User: What surface does this minibinder cover on its target, the [ribosomal protein bS18]-alanine N-acetyltransferase from Maricaulis?

Target: MSVTIERAGTDAAGELAALHAVCFAAAWSEREFASLLQTAGVTALILRGDGEARGLVVVRQALDEAEILTIGIAPHARVSGRGGQLLAAAQDGLMQAGCGRVFLEVSVANTAAQKLYARAGYRQVGLRKAYYADGTDALVLEKWLREDGQTPA

Starting binder: MSKREKKLKMVKEQAEELGKKIEEFKKENPDNDSEELKELLEEFKEFLEELERGGGVDVRELFKQAHPIRRMLFRLIDKEEEKR

Modelled complex:
Amino acid sequence: MSVTIERAGTDAAGELAALHAVCFAAAWSEREFASLLQTAGVTALILRGDGEARGLVVVRQALDEAEILTIGIAPHARVSGRGGQLLAAAQDGLMQAGCGRVFLEVSVANTAAQKLYARAGYRQVGLRKAYYADGTDALVLEKWLREDGQTPA
Amino acid sequence: MSKREKKLKMVKEQAEELGKKIEEFKKENPDNDSEELKELLEEFKEFLEELERGGGVDVRELFKQAHPIRRMLFRLIDKEEEKR
Repeated sequence: MSVTIERAGTDAAGELAALHAVCFAAAWSEREFASLLQTAGVTALILRGDGEARGLVVVRQALDEAEILTIGIAPHARVSGRGGQLLAAAQDGLMQAGCGRVFLEVSVANTAAQKLYARAGYRQVGLRKAYYADGTDALVLEKWLREDGQTPA
Repeated sequence: MSKREKKLKMVKEQAEELGKKIEEFKKENPDNDSEELKELLEEFKEFLEELERGGGVDVRELFKQAHPIRRMLFRLIDKEEEKR
């Protein structure tokens, strides 16, 4: 399967919403994605396999910092390393744009995503109690995007 | 303008955008008195108060608060759309 990762245009809200809906139970609507794509600092990437959209990541950057707002690979297209591949592409784009630090929230119940982020060098820096609508806590994770692979202080 | 001031400006722009969307939601759904809406309004009010104080030393926390509020708003919007 040939894989490409490309920046989503402002007209991709429907495609992003469809992808998000197969990745997550609490999916974001097309309206929300349309609003996000018009927001300063927001970039969305689509991972395609054989031309078909199979994964997404959305980031928001403010100067030297960014957040990963969502990342997912469609379950039927999930292959070892695809989430890491998409995450790396997002981080590369952020670094090229001057970002030195990336944050995200991940559910304490989402051990697969936690393992992905740990392998990618993210570390826990906080906890948000009852962050999700169902009362579930979120881990706050951080990664420094320095070229020399520095250990965070 | 400092990095801190530039980040605050970006957060202020997001707050304005969110505020406009929240007001539009209230106008379109005047009978909504749900606990979710009350929670959204409280979180947004606290966000605005923190923004007025300049976010203390670390503007990062202020920058991060916008996304949860946005998620709450769109959950409310989606619930109202499901009623149609």

Reply: It covers a target helix bearing Arg31, Glu32, Ser35 and Leu36, nearby loops with Trp28, Leu63 and Asp64, and strands carrying Arg60, Glu65, Glu67 and Arg128. The binder's first helix lies by the target's Leu63 loop, while its third runs from the strands to the helix. All structures and binding effects here are computed predictions, not experimental findings. Each step mutates the parent, the best design so far, and is compared with it.

User: What does R71L do to the starting binder?

Reply: It is predicted to weaken binding, so the parent stays. Arg71, in the binder's third helix, rests against the target's Trp28 and forms a salt bridge with its Glu32. Leucine cannot make that bridge, a plausible cost, though the mutant has no reliable pose to inspect.

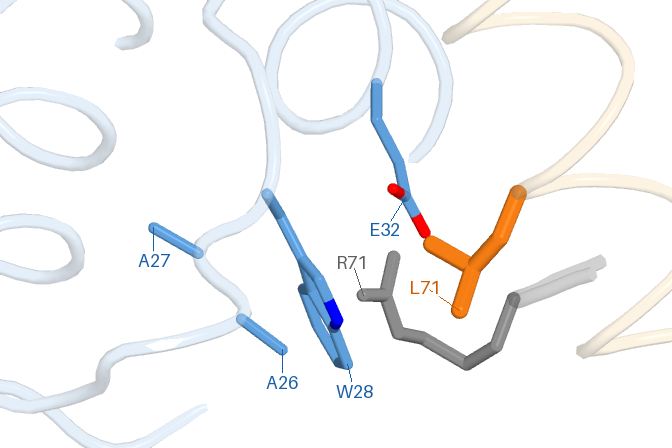
R71L near the target's Trp28 and Glu32, with the old side chain gray, the new one orange and target residues blue. These views use one predicted model apiece and draw its polar contacts as dashes; the discussion ignores those that don't recur across predictions.

User: How about K7R, R71I, F74N and E81Y together?

Reply: The set is predicted to be strongly deleterious and is dropped. Binder position 7 stays positive, but the salt bridges to the target's Glu32 and Arg31 become impossible, and Phe74's ring leaves the target helix. With the pose uncertain, no single mutation can be blamed.

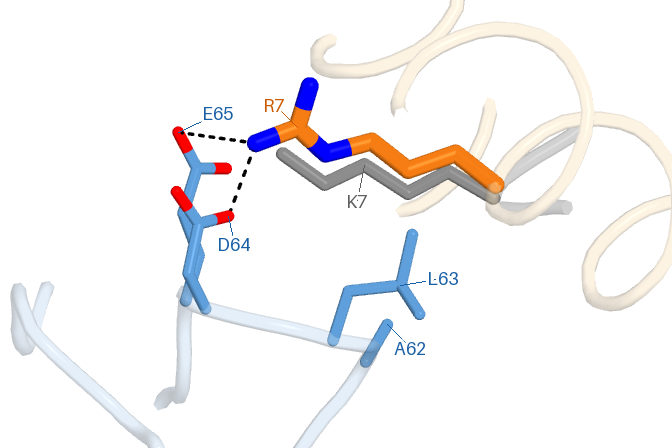
K7R beside the target's Leu63, Asp64 and Glu65.

User: And K64H, F74W, I77W and D78T?

Reply: This variant ranks lower, leaving the parent in place. The binder gives up a lysine by the target's Glu67 and an aspartate hydrogen-bonded to its Ser29, while two bulky tryptophans replace residues touching its Arg31. Lost polar contacts or crowding could matter, but the model cannot place this binder dependably.

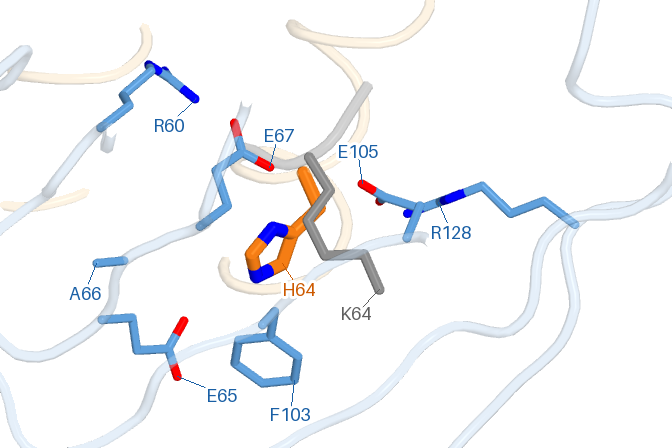
K64H among the target's Glu67, Glu105 and Arg128.

User: What happens with M10S?

Reply: Binding is predicted to diminish, and Met10 stays. This residue in the binder's first helix leans on the target's Ala62. Serine is short and polar and probably cannot fill that space, although no trustworthy pose confirms it.

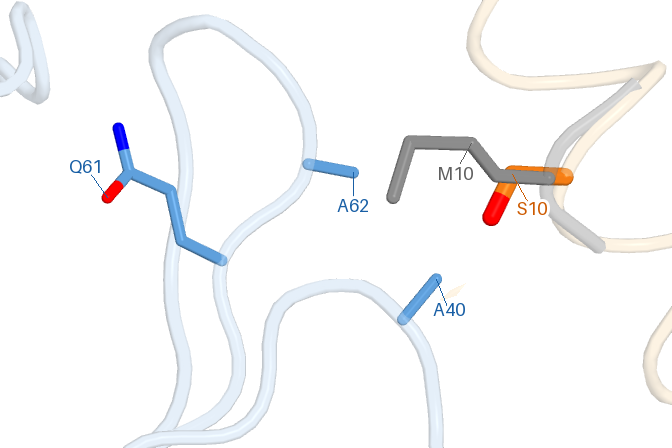
M10S near the target's Gln61 and Ala62.

User: What about K6Q, H67I and I77F?

Reply: Together they are predicted to strengthen binding greatly, and this becomes the parent. The binder's Gln6 still touches the target's Leu63, and Phe77 offers its Arg31 a broad ring. Ile67 lacks the histidine's steady contacts with target Trp28 and Leu69. Meanwhile binder Lys64 gains a salt bridge to target Glu67. That bridge or the ring may help, but the mutations cannot be credited separately.

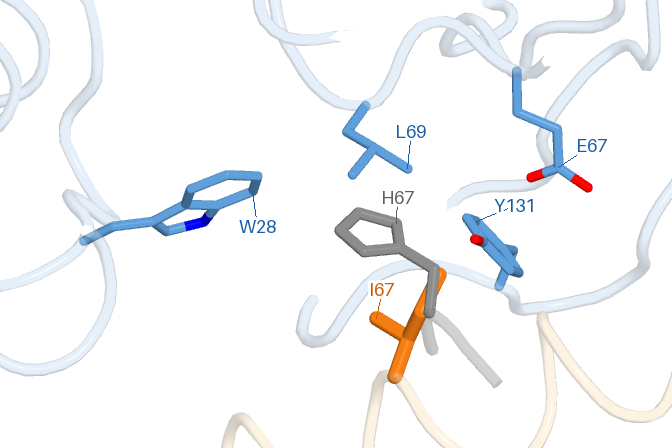
H67I with the target's Trp28, Leu69 and Tyr131.

User: How do V11A, Q14E and F77L fare?

Reply: They rank far lower and are discarded. The binder's Glu14 forms a salt bridge with target Arg60, where glutamine touched target Thr39 and Ala40. However, Leu77 loses hold of target Arg31, the binder shifts, and its Lys64 parts from target Glu67. Binder position 11 has no steady target contact either way, so any effect there would be indirect.

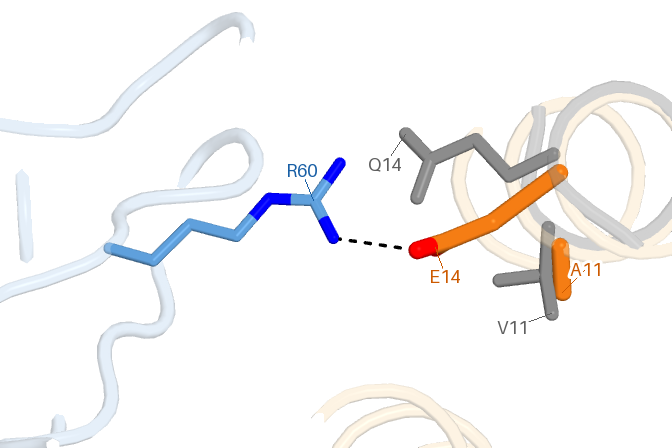
Q14E and V11A with the target's Arg60, the old binder overlaid on the new pose.

User: What does R71L do on the current parent?

Reply: It is predicted to weaken binding sharply, so it is not kept. The binder's Arg71 still meets the target's Trp28 and Glu32, and the leucine variant has no dependable pose. Removing that salt bridge with no other change appears costly.

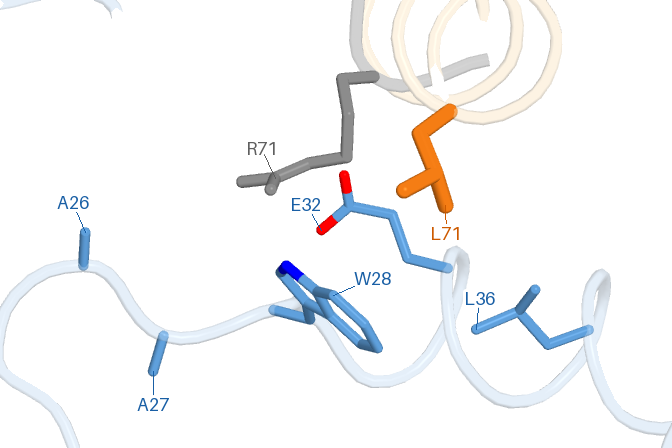
R71L beside the target's Trp28, Glu32 and Leu36.

User: And the charge reversal E81K?

Reply: The reversal is predicted to be deleterious, and Glu81 remains. Near the end of the binder's third helix, this glutamate pairs with the target's Arg31, whereas lysine makes no steady contact. Exchanging attraction for a like charge is the likely cause.

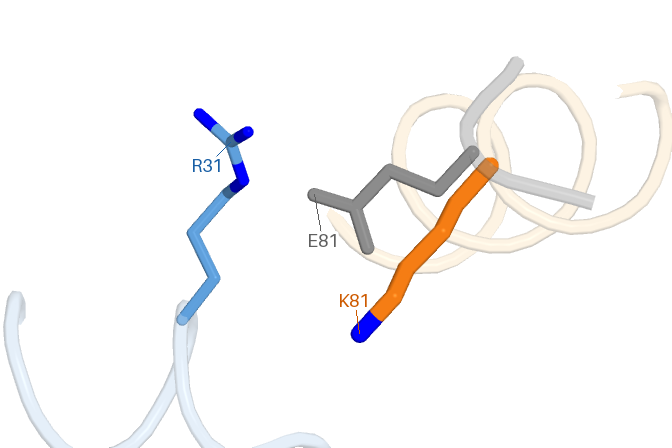
E81K with the target's Arg31.

User: What comes of R60Y with R71Q?

Reply: The pair ranks much lower and is set aside. The binder's Arg60 lies against the target's Glu67 and Phe103, and its Arg71 bridges to target Glu32. Both replacements remove a positive charge beside an acid, which may explain the loss, but the resulting pose is unreliable.

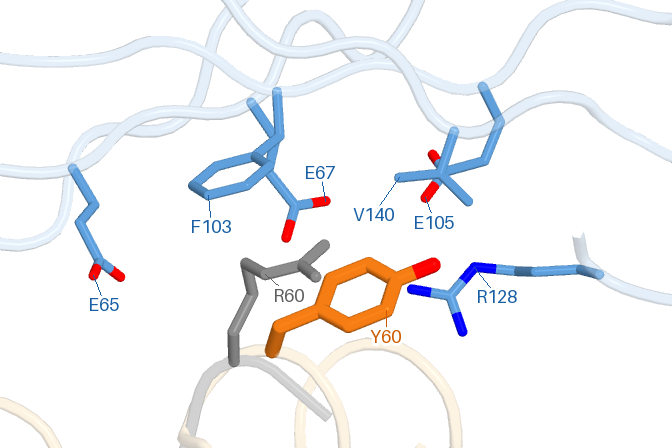
R60Y overlaid on the earlier pose, near the target's Glu67, Phe103 and Arg128.

User: And R60H with F63Q?

Reply: These are predicted to diminish binding severely, so the parent is unchanged. Histidine is shorter than the binder's Arg60 and mostly uncharged, while glutamine removes the ring that Phe63 sets against the target's own Arg60 and Ala62. Either could loosen the hold on the strands; no firm pose distinguishes them.

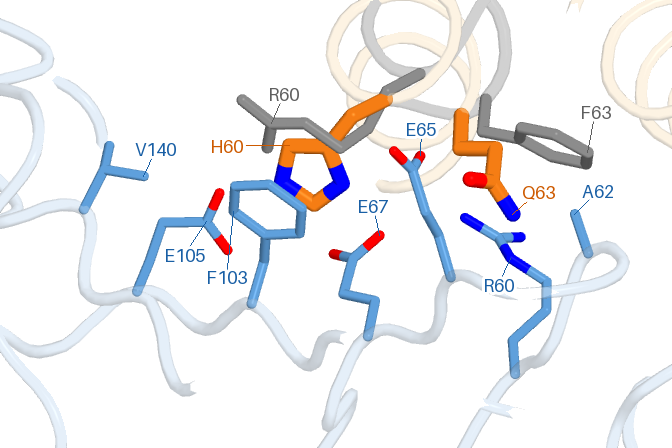
R60H and F63Q by the target's Arg60, Ala62, Glu67 and Phe103.

User: What about K7H, F74R and E81R?

Reply: A large weakening of binding is predicted, and none is retained. The binder loses Lys7, which bridges to the target's Asp64 and Glu65, and gains two arginines at positions facing target Arg31. Repulsion is plausible, in keeping with E81K, though the binder's placement is uncertain.

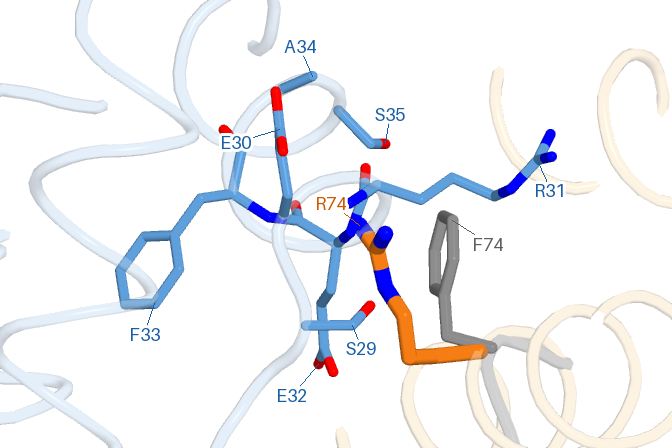
F74R overlaid on the earlier pose, beside the target's Arg31, Glu32 and Ser35.

User: How does E17Y with K64I do?

Reply: It ranks far below the parent and goes no further. The binder's Lys64 forms salt bridges with the target's Glu67 and Glu105 and a hydrogen bond with its Tyr131, while isoleucine only touches target Arg128. Binder Tyr17 adds a hydrogen bond to target Ser35, but the pose moves and several first-helix contacts vanish. Losing the lysine's network is a likely contributor.

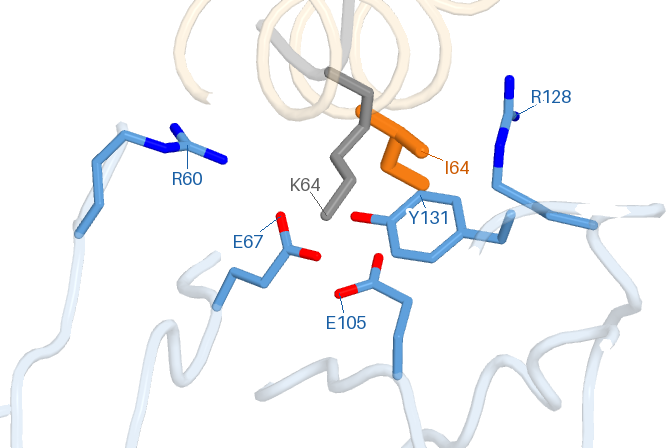
K64I among the target's Glu67, Glu105, Arg128 and Tyr131.

User: What do K3N and D78E change?

Reply: They are predicted to be neutral, and the parent is kept. The binder's Asn3 still touches target Leu63 but lacks the lysine's salt bridge to target Asp64. Binder Asp78 only grazes target Ser29, and glutamate finds no steady partner. Neither lost contact seems essential here.

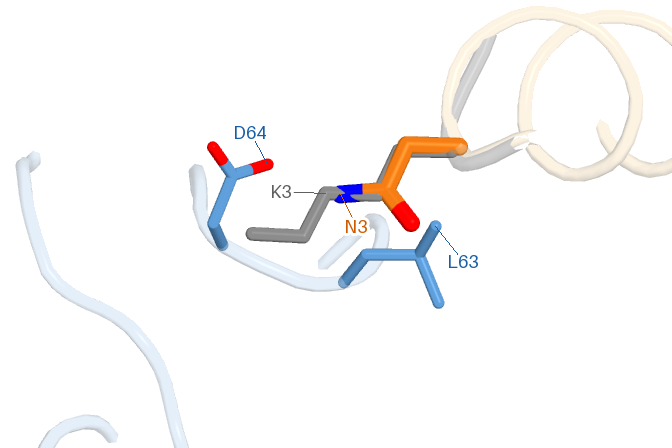
K3N beside the target's Leu63 and Asp64.

User: And R84Q, at the binder's C-terminus?

Reply: It is predicted to be strongly deleterious, so Arg84 stays. Neither side chain contacts the target steadily. Far away, the binder's Lys3 and Lys7 lose touch with target Leu63 and Ala62, respectively, but the contacts do not explain why.

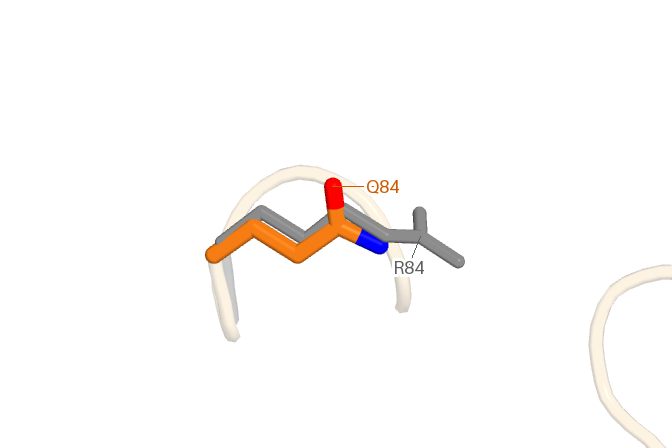
R84Q, with the old binder overlaid on the new pose and no target residue close enough to draw.

User: How about K3I, V11L and L48K?

Reply: This trio ranks much lower and is not adopted. The binder's Ile3 keeps contact with target Leu63 and loses the bridge to Asp64, as asparagine did without evident harm. Binder positions 11 and 48 make no steady target contact. Replacing a second-helix leucine with a charge might unsettle the fold, but that is conjecture.

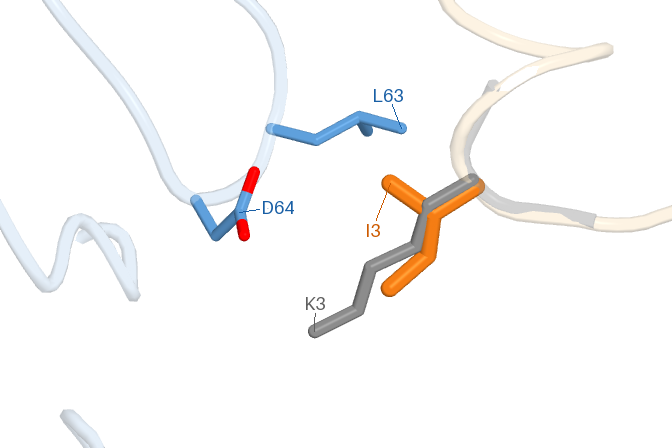
K3I next to the target's Leu63 and Asp64.

User: What happens with K3I, R71L, F74M and R75Q?

Reply: The combination is predicted to boost binding and becomes the parent. The binder's Leu71 nestles against the target's Trp28, Glu32 and Leu36, and Met74 keeps the phenylalanine's contacts along the target helix. Binder Gln75 hydrogen-bonds to target Glu32, where Arg75 had no steady contact, while Ile3 just brushes target Leu63 and Asp64. Since R71L alone ranks lower on both earlier parents, its companions seem to matter. Perhaps Gln75 takes over as Glu32's polar partner, though no variant isolates it.

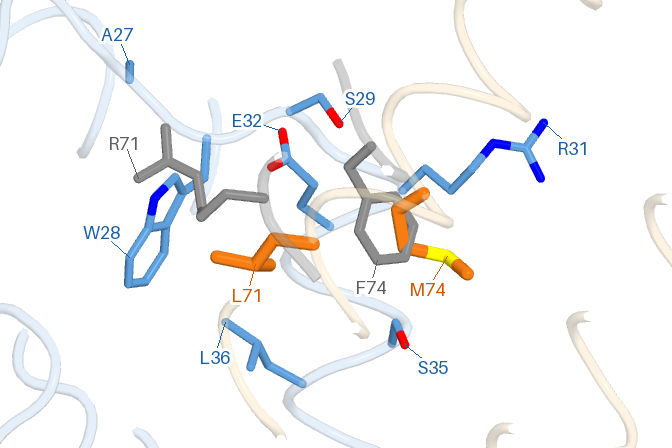
R71L and F74M against the target's Trp28, Arg31, Glu32, Ser35 and Leu36.

User: And K21L, M74Q and F77M?

Reply: Binding is predicted to weaken greatly, so the parent stands. Unlike the methionine, the binder's Gln74 misses target Ser35, and Met77 loses the ring's contact with target Arg31. Binder Arg70 also lets go of target Ser35 and Thr39. Binder position 21 has no steady target contact, so a looser fit along the helix is the more evident explanation.

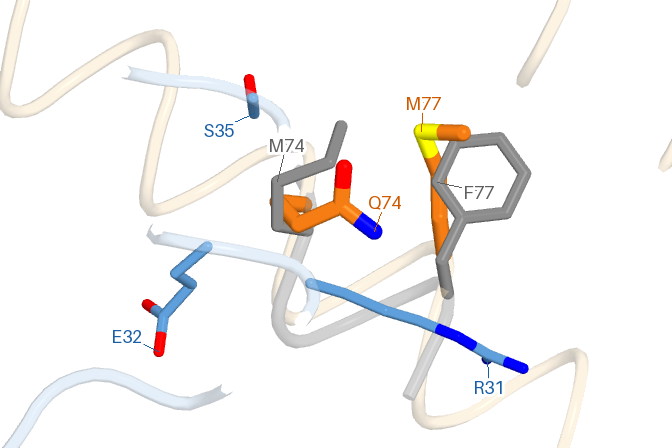
M74Q and F77M near the target's Arg31, Glu32 and Ser35.

User: What do N29Y and E43L do?

Reply: They are predicted to be beneficial, and both carry forward. They sit in a binder loop and its second helix, with no steady target contact before or after. A close approach of like charges between binder Lys64 and target Arg128 disappears, but the contacts offer no direct explanation.

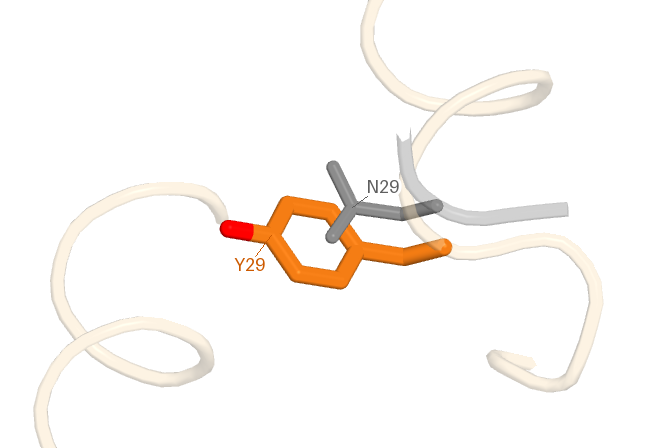
N29Y, with no target residue near enough to draw.

User: What about Q14E by itself?

Reply: It is predicted to strengthen binding and is kept. The binder's Gln14 only skims the target's Thr39 and Ala40, whereas glutamate forms a salt bridge with target Arg60, the likely source of the gain. Binder Ile3 also settles against target Leu63. The earlier loss with Q14E therefore probably reflects V11A, F77L or the different parent.

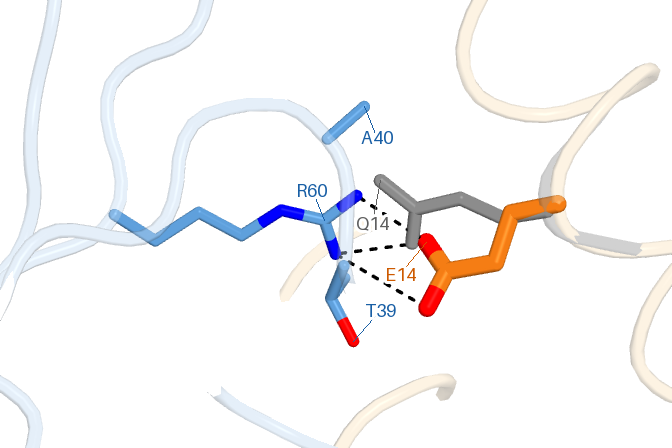
Q14E with the target's Thr39, Ala40 and Arg60.

User: Which design is best overall?

Reply: The one from that step, which ranks far higher than the start and has a confidently predicted interface. It carries K3I, K6Q, Q14E, N29Y, E43L, H67I, R71L, F74M, R75Q and I77F.

Final binder: MSIREQKLKMVKEEAEELGKKIEEFKKEYPDNDSEELKELLELFKEFLEELERGGGVDVRELFKQAIPIRLMLMQLFDKEEEKR

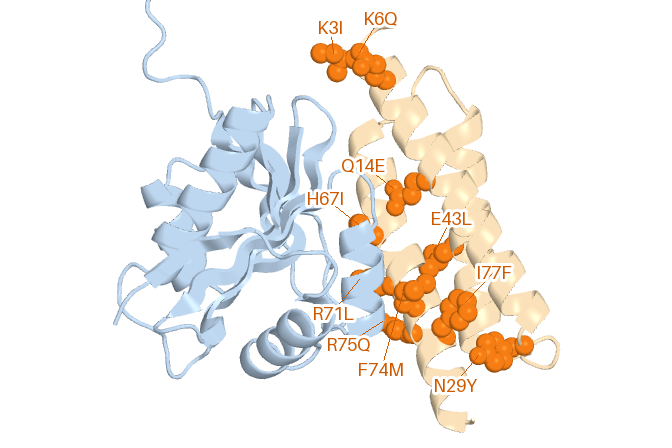
The whole final complex, with the target pale blue, the binder pale orange and side chains that differ from the start as orange spheres.

User: So what does this target want from a binder?

Reply: The predictions favor matched charges around a nonpolar center. Single mutations support acids at binder positions 14 and 81, facing the target's Arg60 and Arg31, and methionine over serine at 10, against its Ala62. Evidence from grouped mutations suggests keeping the binder's Lys7, Arg60 and Lys64 opposite the target's acidic loop and strand residues, along with binder Phe63.

Along the target helix, the predictions favor an aromatic ring at binder position 77 and a large nonpolar side chain at 74. In the final model, binder Ile67 and Leu71 cover target Leu36, and Arg70 hydrogen-bonds to target Ser35 and Thr39. Binder position 71 suits either arginine or leucine accompanied by Met74 and Gln75.

They disfavor positive charge facing target Arg31, leaving target Glu32 without a polar partner, and removing the binder's lysine from between target Glu67 and Glu105. Binder residues away from the interface, such as Arg84, also need care, because changing them can alter predicted binding substantially.